The starting design was a 121-residue nanobody modelled against the small subunit of nitrite reductase (NAD(P)H) from Pseudomonadota.

Target: MTEWVKVCSKSELPDDSGVGALVHGHQIALFYQAELDRVFAIDNHDPVMDANVICHGIIGDLKGQWVVASPLLKQHYNLETGQCLEKSELRLRVWPVRVCQDQIEVQWAGA

Starting nanobody: QVQLQESGGGLVQAGGSLRLSCAASGTLFNILLEGWYRQAPGKEREFVAAIFRDGFTVYADSVKGRFTISRDNAKNTVYLQMNSLKPEDTAVYYCAVEKPTRRGAYTDEYWGQGTQVTVSS

The two are predicted to dock like this:
């Protein structure tokens, strides 16, 4: 069963950095990109660092892809697919996200 | 431009403690994170600890429970408290700061010159 889970208000998302949210025991990083007026949801765990640090990364456009740069070790993950640009074997989970009446909701598929 | 000066290194016996300091000067706004790295002879530089803008901290597995990173914003200084030191902790310790660039998903990195920590058995 899929469900939309409220995680935070849109006003709680800083423009240049992310927010970590806990959804059914999983840590999700949320980013707001103001030029696109768009929210992204991606796994907060960086497998290279083995730490929940993605929400502390910075986002940017690399050759038409919006990516997040993991802090410290600087892997870049595509915010729409989760694909790591530097290490083709690595992919972070991404979630559908929507804004309803200033609330950010993430679509959770039950596991 | 950020300038970093480490201090507090030295010689200590195994089981002992040291406190490293990293004083920052220059253009200090918009810092993303501040961290410590170390490099032993013949080895690659490795991550030790970092503290983020919001105070969140991350540690390498090899130092968890023994090292503590902290920050004094009034003094623009980051500390690394190193307890229960082991000979394996012997290395040059480097302080680093990352700042976001204007565009793209890249950062500018600023590094200190390093301070030697030697742990004798």
């Amino acid at each position: 069963m899929t469900e939309w889970v409220k995680v935070c208000s849109k006003s709680e998302l800083p423009d240049d950095s992310g927010v970590g949210a806990l959804v059914h025991g999983h840590q999700i990083a949320l980013f707001y990109q103001a030029e696109l007026d768009r929210v992204f949801a991606i796994d907060n765990h960086d497998p290279v660092m083995d730490a929940n640090v993605i929400c502390h990364g910075i986002i940017g456009d690399l050759k038409g892809q919006w990516v997040v740069a993991s802090p410290l070790l600087k892997q870049h993950y595509n915010l729409e697919t989760g694909q790591c640009l530097e290490k083709s074997e690595l992919r972070l989970r991404v979630w559908p996200v929507r804004v309803c009446q200033d609330q950010i909701e993430v679509q959770w598929a039950g596991a | 431009q950020v300038q970093l000066q480490e201090s507090g290194g030295g010689l200590v016996q195994a089981g002992g403690s040291l406190r490293l300091s990293c004083a920052a000067s220059g253009t200090l706004f918009n810092i993303l994170l501040e961290g410590w790295y170390r490099q032993a002879p013949g080895k690659e530089r490795e991550f030790v600890a970092a503290i983020f803008r919001d105070g969140f901290t991350v540690y390498a597995d090899s130092v968890k429970g023994r090292f503590t990173i902290s920050r004094d914003n009034a003094k623009n200084t980051v500390y690394l408290q190193m307890n229960s030191l082991k000979p394996e902790d012997t290395a040059v310790y480097y302080c680093a700061v990352e700042k976001p660039t204007r565009r793209g998903a890249y950062t500018d990195e600023y590094w200190g010159q390093g301070t030697q920590v030697t742990v004798s058995s």

All structures and effects on binding were computational predictions, not measurements. Numbering is sequential along each chain, and residues belong to the nanobody unless assigned to the target.

Leu32 of CDR1 joined Pro100 and Thr107 of CDR3 around target Ile58, on a strand. Leu33 and framework Phe47 covered target loop residue Leu72, while Phe52, Asp54 and Phe56 of CDR2 gathered at target His56. In CDR3, Ala105 and Tyr106 met target His76, and Glu109 formed a salt bridge with target Lys74.

## Mutant 1

The predicted effect of p.Ala105Gly + p.Tyr106Glu was negative. Gly105 kept the backbone hydrogen bond to target His76 and added one to target Ile59, but Glu106 lost the tyrosine's packing against target Leu62 and His76. New hydrogen bonding apparently could not replace the nonpolar surface removed.

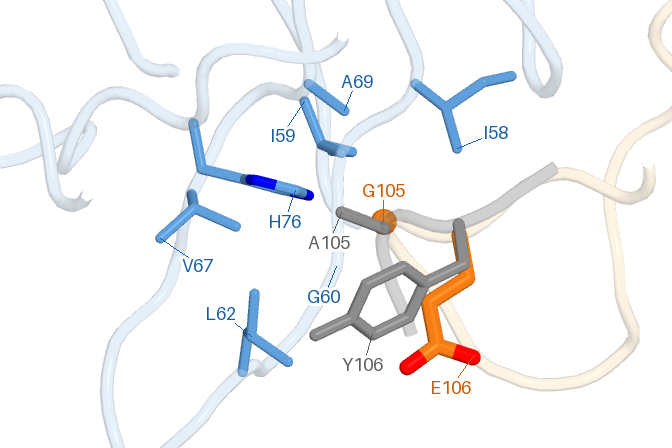
Substitutions p.Ala105Gly + p.Tyr106Glu, with old side chains gray, new ones orange, and target residues including Ile59, Leu62 and His76 blue. Each close-up shows one of several predicted models, with close polar atoms joined by dashes; the text follows the consensus of the predictions, so the two can differ.

## Mutant 2

Combining p.Leu32Thr + p.Ala50Leu had a strongly negative predicted effect. The nanobody could not be placed reliably. Threonine may have covered target Ile58 poorly, or leucine may have crowded CDR2 beside target Leu72.

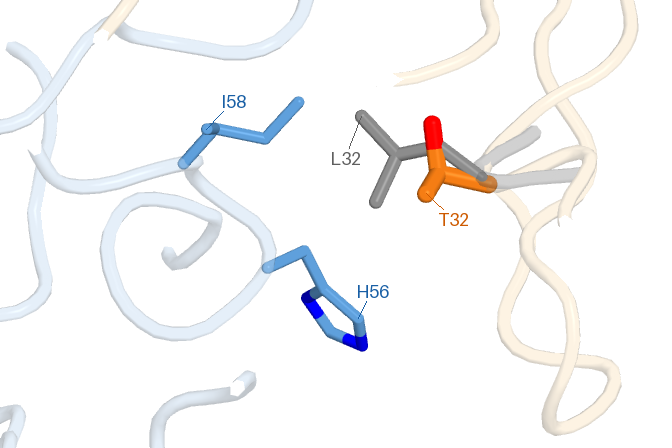
Substitution p.Leu32Thr with target His56 and Ile58.

## Mutant 3

For p.Leu32Phe + p.Pro100Leu, the prediction was strongly negative. Both original residues rested on target Ile58, so enlarging them together may have overfilled that site, although no dependable structure emerged to show it.

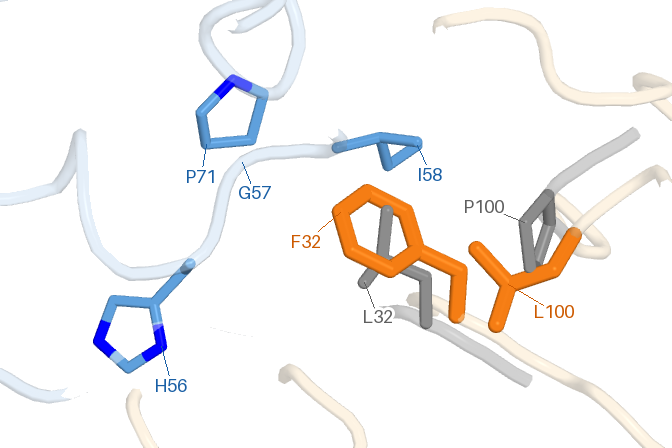
Substitutions p.Leu32Phe + p.Pro100Leu with target His56, Ile58 and Pro71.

## Mutant 4

The pair p.Leu32Tyr + p.Phe52Tyr was also strongly negative in predicted effect, leaving the binding geometry uncertain. Phe52 had lain against target His56 and Pro71, where an added hydroxyl might have been buried without a partner.

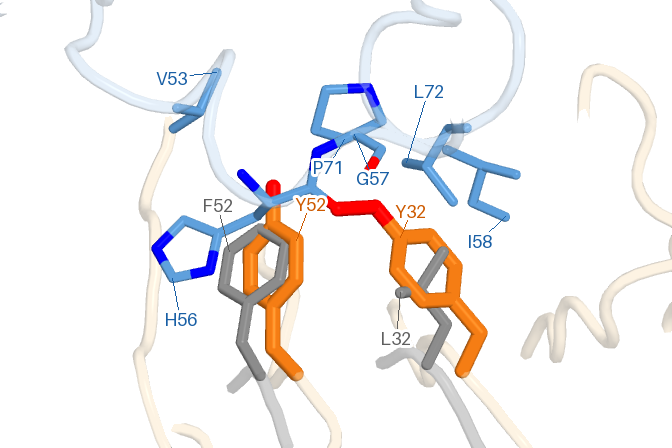
Substitutions p.Leu32Tyr + p.Phe52Tyr with target His56, Ile58 and Pro71.

## Mutant 5

With p.Phe52Trp + p.Gly104Lys, the predicted effect was negative. Trp52 retained contact with target His56 and Pro71, and Lys104 merely grazed the target strand. Glu98 gained a hydrogen bond to the backbone of target Leu72, but Asp54 lost its bond to target His56, perhaps displaced by the larger ring.

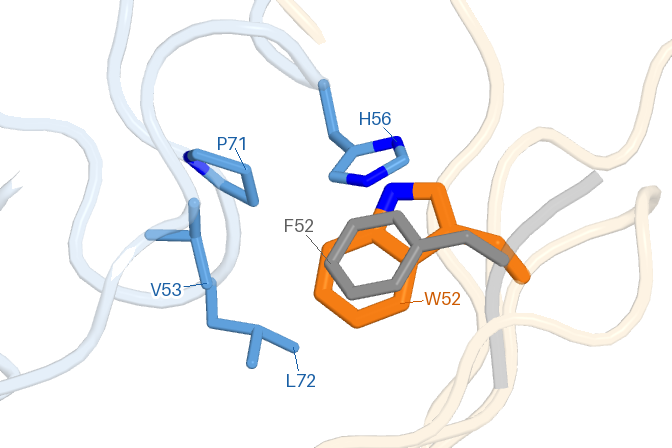
Substitution p.Phe52Trp with target His56 and Pro71.

## Mutant 6

Introducing p.Phe52Tyr + p.Glu98Tyr gave a strongly negative prediction and no trustworthy arrangement. Tyr52 again came under suspicion, but the bulky Tyr98, replacing a residue near target Leu72 and Lys74, could also have been responsible.

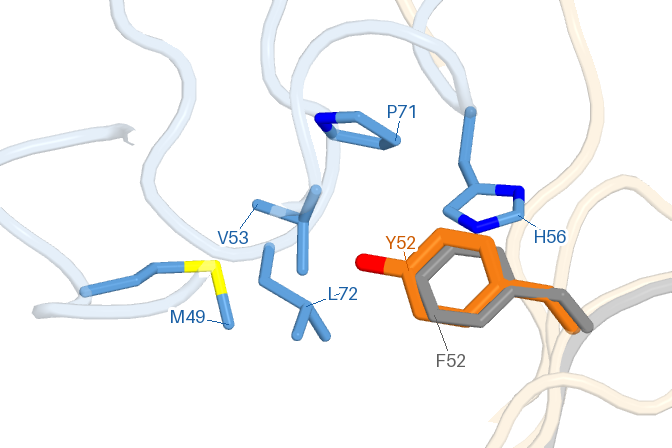
Substitution p.Phe52Tyr with target His56, Pro71 and Leu72.

## Mutant 7

The CDR3 substitutions p.Pro100Val + p.Arg103Ile had a negative predicted effect. Valine still met target Ile58, while Ile103 gave up a faint contact with target Glu35. The bond from Asp54 to target His56 also disappeared, possibly because the nanobody shifted.

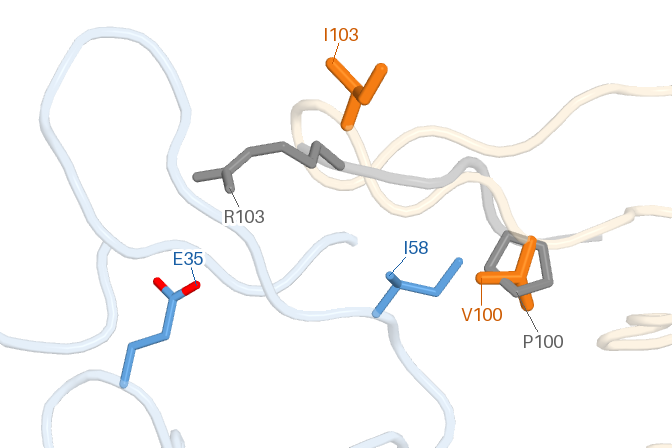
Substitutions p.Pro100Val + p.Arg103Ile with target Glu35 and Ile58.

## Mutant 8

The predicted effect of p.Leu32Tyr + p.Ala105Val was essentially neutral. Tyr32 stayed on target Ile58 and hydrogen-bonded to the backbone of target His56, so an aromatic ring could fit here. Val105 exchanged a backbone hydrogen bond for packing against target Ile59, Gly60, Val67 and His76. The starting design remained the parent sequence.

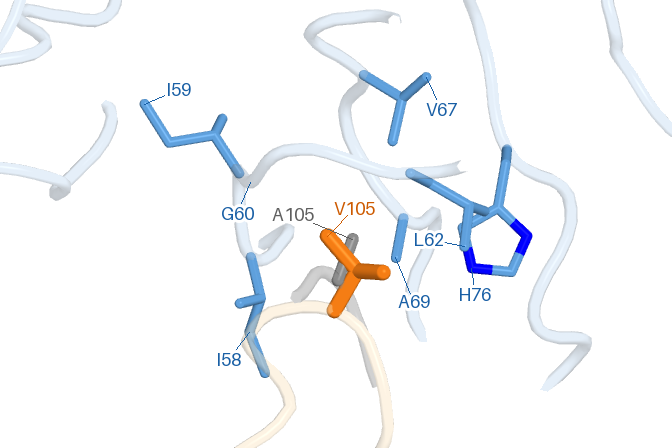
Substitution p.Ala105Val with target Ile59, Gly60, Val67 and His76.

## Mutant 9

For p.Leu33Ile + p.Ala105Gln, the predicted effect was strongly negative. No reliable complex was obtained. The long, polar glutamine may have suited the largely nonpolar patch near target Val67 poorly, or isoleucine's branching may have disturbed contact with target Leu72.

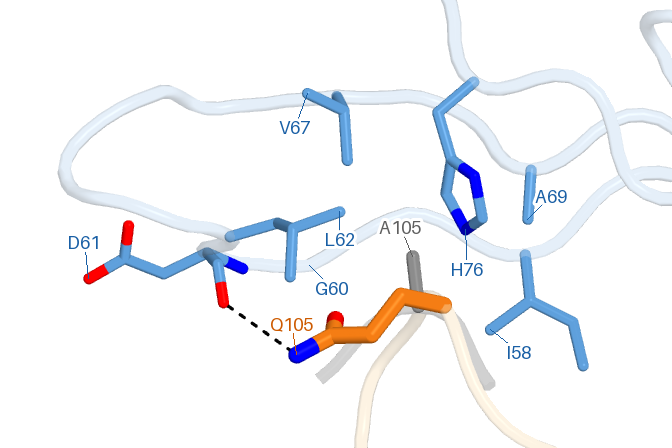
Substitution p.Ala105Gln with target Leu62, Val67 and His76.

## Mutant 10

The pair p.Glu98Asp + p.Ala105Pro had a positive predicted effect. The shorter Asp98 formed a salt bridge with target Lys74, which glutamate had only brushed. Pro105 nestled against target Gly60, Leu62, Val67 and His76 while preserving the backbone hydrogen bond that valine had lost. Either gain could have mattered, and both substitutions entered the parent sequence.

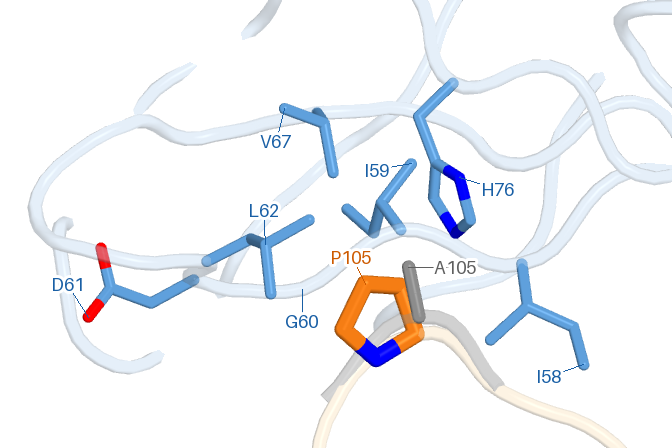
Substitution p.Ala105Pro with target Gly60, Leu62, Val67 and His76.

## Mutant 11

On this background, p.Tyr106Leu + p.Glu109Asp gave a negative prediction. Asp109 maintained the salt bridge to target Lys74. Leu106 settled on target Ile58, Ile59, Gly60 and Ala69, while Pro105 lost much of its packing, suggesting that these neighbours competed for one surface.

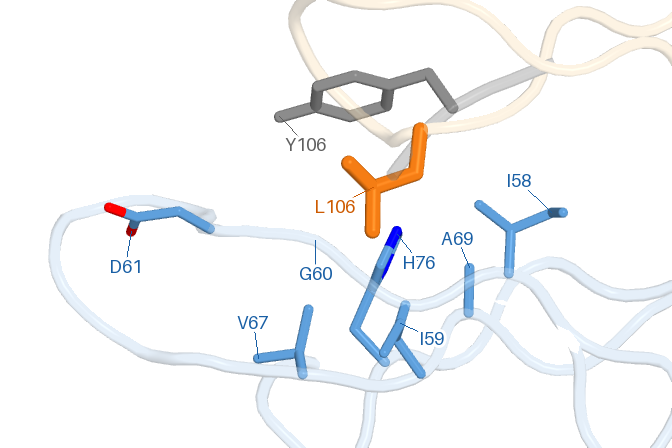
Substitution p.Tyr106Leu with target Ile58, Ile59, Gly60 and Ala69.

## Mutant 12

The predicted effect of p.Leu33Lys + p.Pro105Leu was strongly negative, and the nanobody's placement became uncertain. Lysine put a charge where leucine had covered target Pro71 and Leu72, and Leu105 may have been too large for proline's niche.

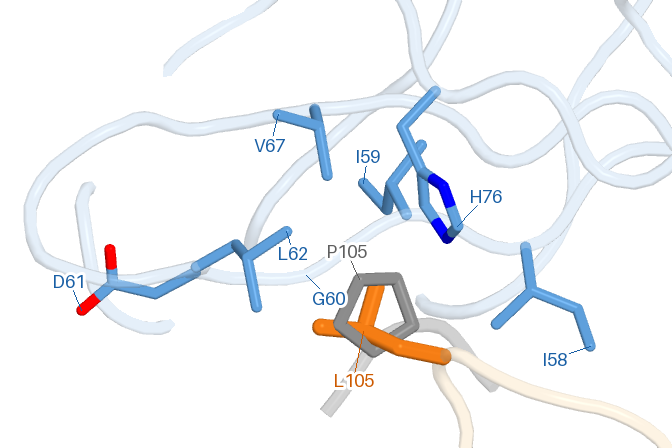
Substitution p.Pro105Leu with target Gly60, Leu62, Val67 and His76.

## Mutant 13

Combining p.Gly104Pro + p.Tyr106Glu produced a positive predicted effect. Direct contacts explained little: Pro104 only skimmed the target strand, and Glu106 had no lasting partner. Elsewhere, Pro105 reached target Ile58, Ala50 met target Leu72, and Arg53 paired with target Asp16, although the hydrogen bond to target His76 and Glu109's salt bridge were lost. Consecutive prolines may have stiffened CDR3 in a useful shape. Both substitutions were carried forward.

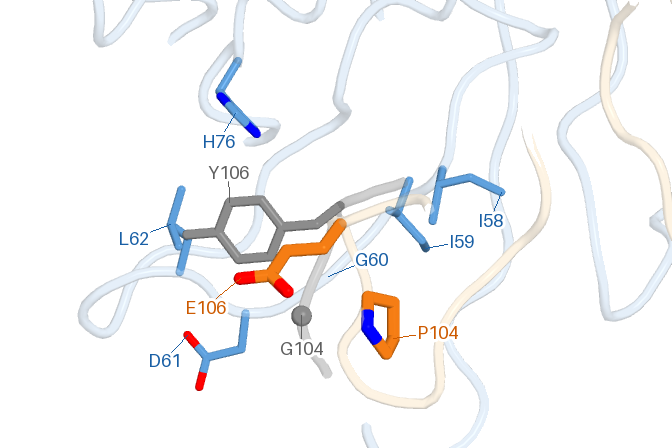
Substitutions p.Gly104Pro + p.Tyr106Glu with target Ile58 through Leu62 and His76.

## Mutant 14

With p.Phe56Met + p.Pro105Ile, the prediction was strongly negative. No convincing complex remained. Removing the aromatic ring from target His56, replacing the compact proline with a bulkier residue, or both could have accounted for this.

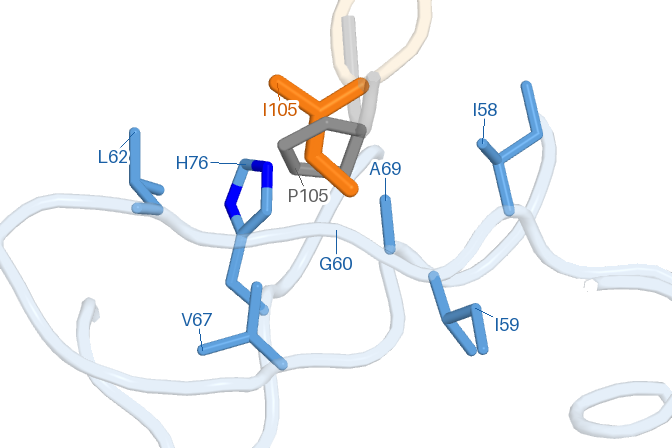
Substitution p.Pro105Ile with target Ile58, Gly60, Val67 and His76.

## Mutant 15

For p.Leu33Trp + p.Glu109Arg, the predicted effect was positive. Trp33 still covered target Leu72 and added a hydrogen bond to the backbone of target Pro71. Arg109 bonded to the backbone of both, whereas glutamate had only grazed target Lys74. Supplying donors to the loop's carbonyls apparently outweighed arginine's proximity to that positive lysine and the loss of Arg53's salt bridge. This mutant became the parent sequence.

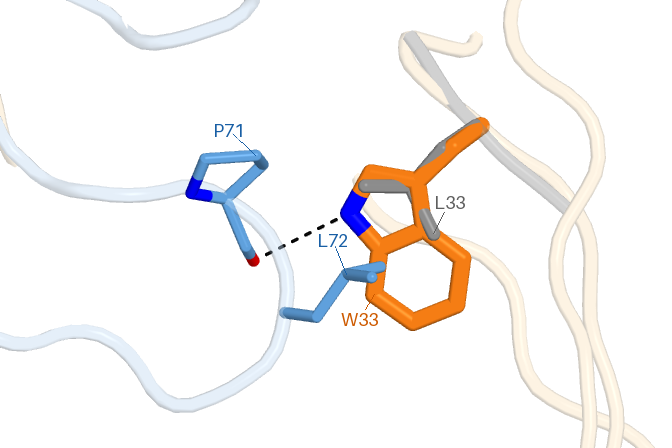
Substitution p.Leu33Trp with target Pro71 and Leu72.

## Mutant 16

The CDR2 pair p.Ala50Phe + p.Phe52Met was strongly negative in predicted effect. Phe50 reached target Met49, but Met52 lacked phenylalanine's contacts with target Val53 and Leu72, and Arg109 lost its bond to target Pro71. Moving the aromatic bulk probably spoiled the fit around this loop.

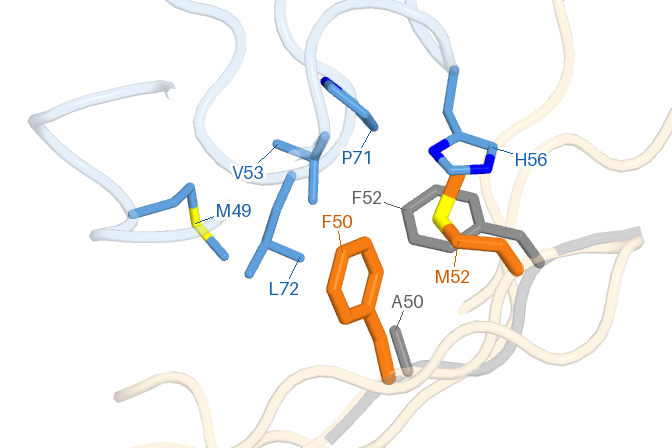
Substitutions p.Ala50Phe + p.Phe52Met with target Met49, Val53, Pro71 and Leu72.

## Mutant 17

Introducing p.Leu32Tyr + p.Arg109Glu had a negative predicted effect. Tyr32 rested on target Ile58 as leucine had. Glu109 recovered the salt bridge to target Lys74 but surrendered arginine's hydrogen bonds to the target backbone, which suggested that those bonds were worth more.

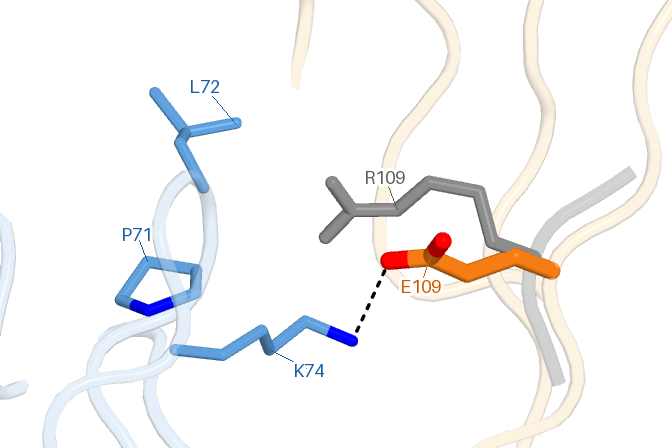
Substitution p.Arg109Glu with target Pro71, Leu72 and Lys74.

## What the predictions favored

Mutant 15 was the best design, with a large predicted improvement over the start. It carried p.Leu33Trp + p.Glu98Asp + p.Gly104Pro + p.Ala105Pro + p.Tyr106Glu + p.Glu109Arg.

Its sequence: QVQLQESGGGLVQAGGSLRLSCAASGTLFNILWEGWYRQAPGKEREFVAAIFRDGFTVYADSVKGRFTISRDNAKNTVYLQMNSLKPEDTAVYYCAVDKPTRRPPETDRYWGQGTQVTVSS

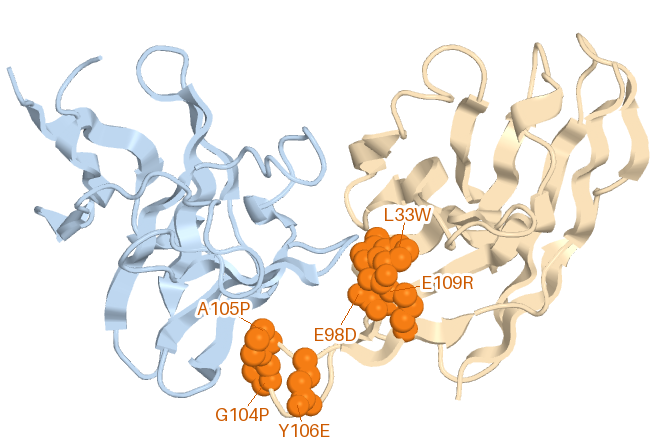
The whole complex, with the target pale blue, the nanobody pale orange, and side chains differing from the start as orange spheres.

The predictions favored a binder that combined nonpolar cover with hydrogen-bond donors at the target's Pro71–Leu72 loop. Phe47, a small Ala50, Phe52 and Val58 supplied the packing, while Trp33, Tyr37 and Arg109 engaged the backbone. Phe52, Asp54 and Phe56 held target His56, and Thr107 hydrogen-bonded to target Lys74. Along the strands, Leu32 covered target Ile58, and a compact Pro105, preceded by another proline, fitted against target Ile58, Gly60 and Val67.

The predictions disfavored mutants that replaced Phe52 or Pro100, enlarged Ala50, placed lysine at position 33, or put glutamine, leucine or isoleucine at position 105. Because substitutions always came in pairs, these individual preferences remained inferences.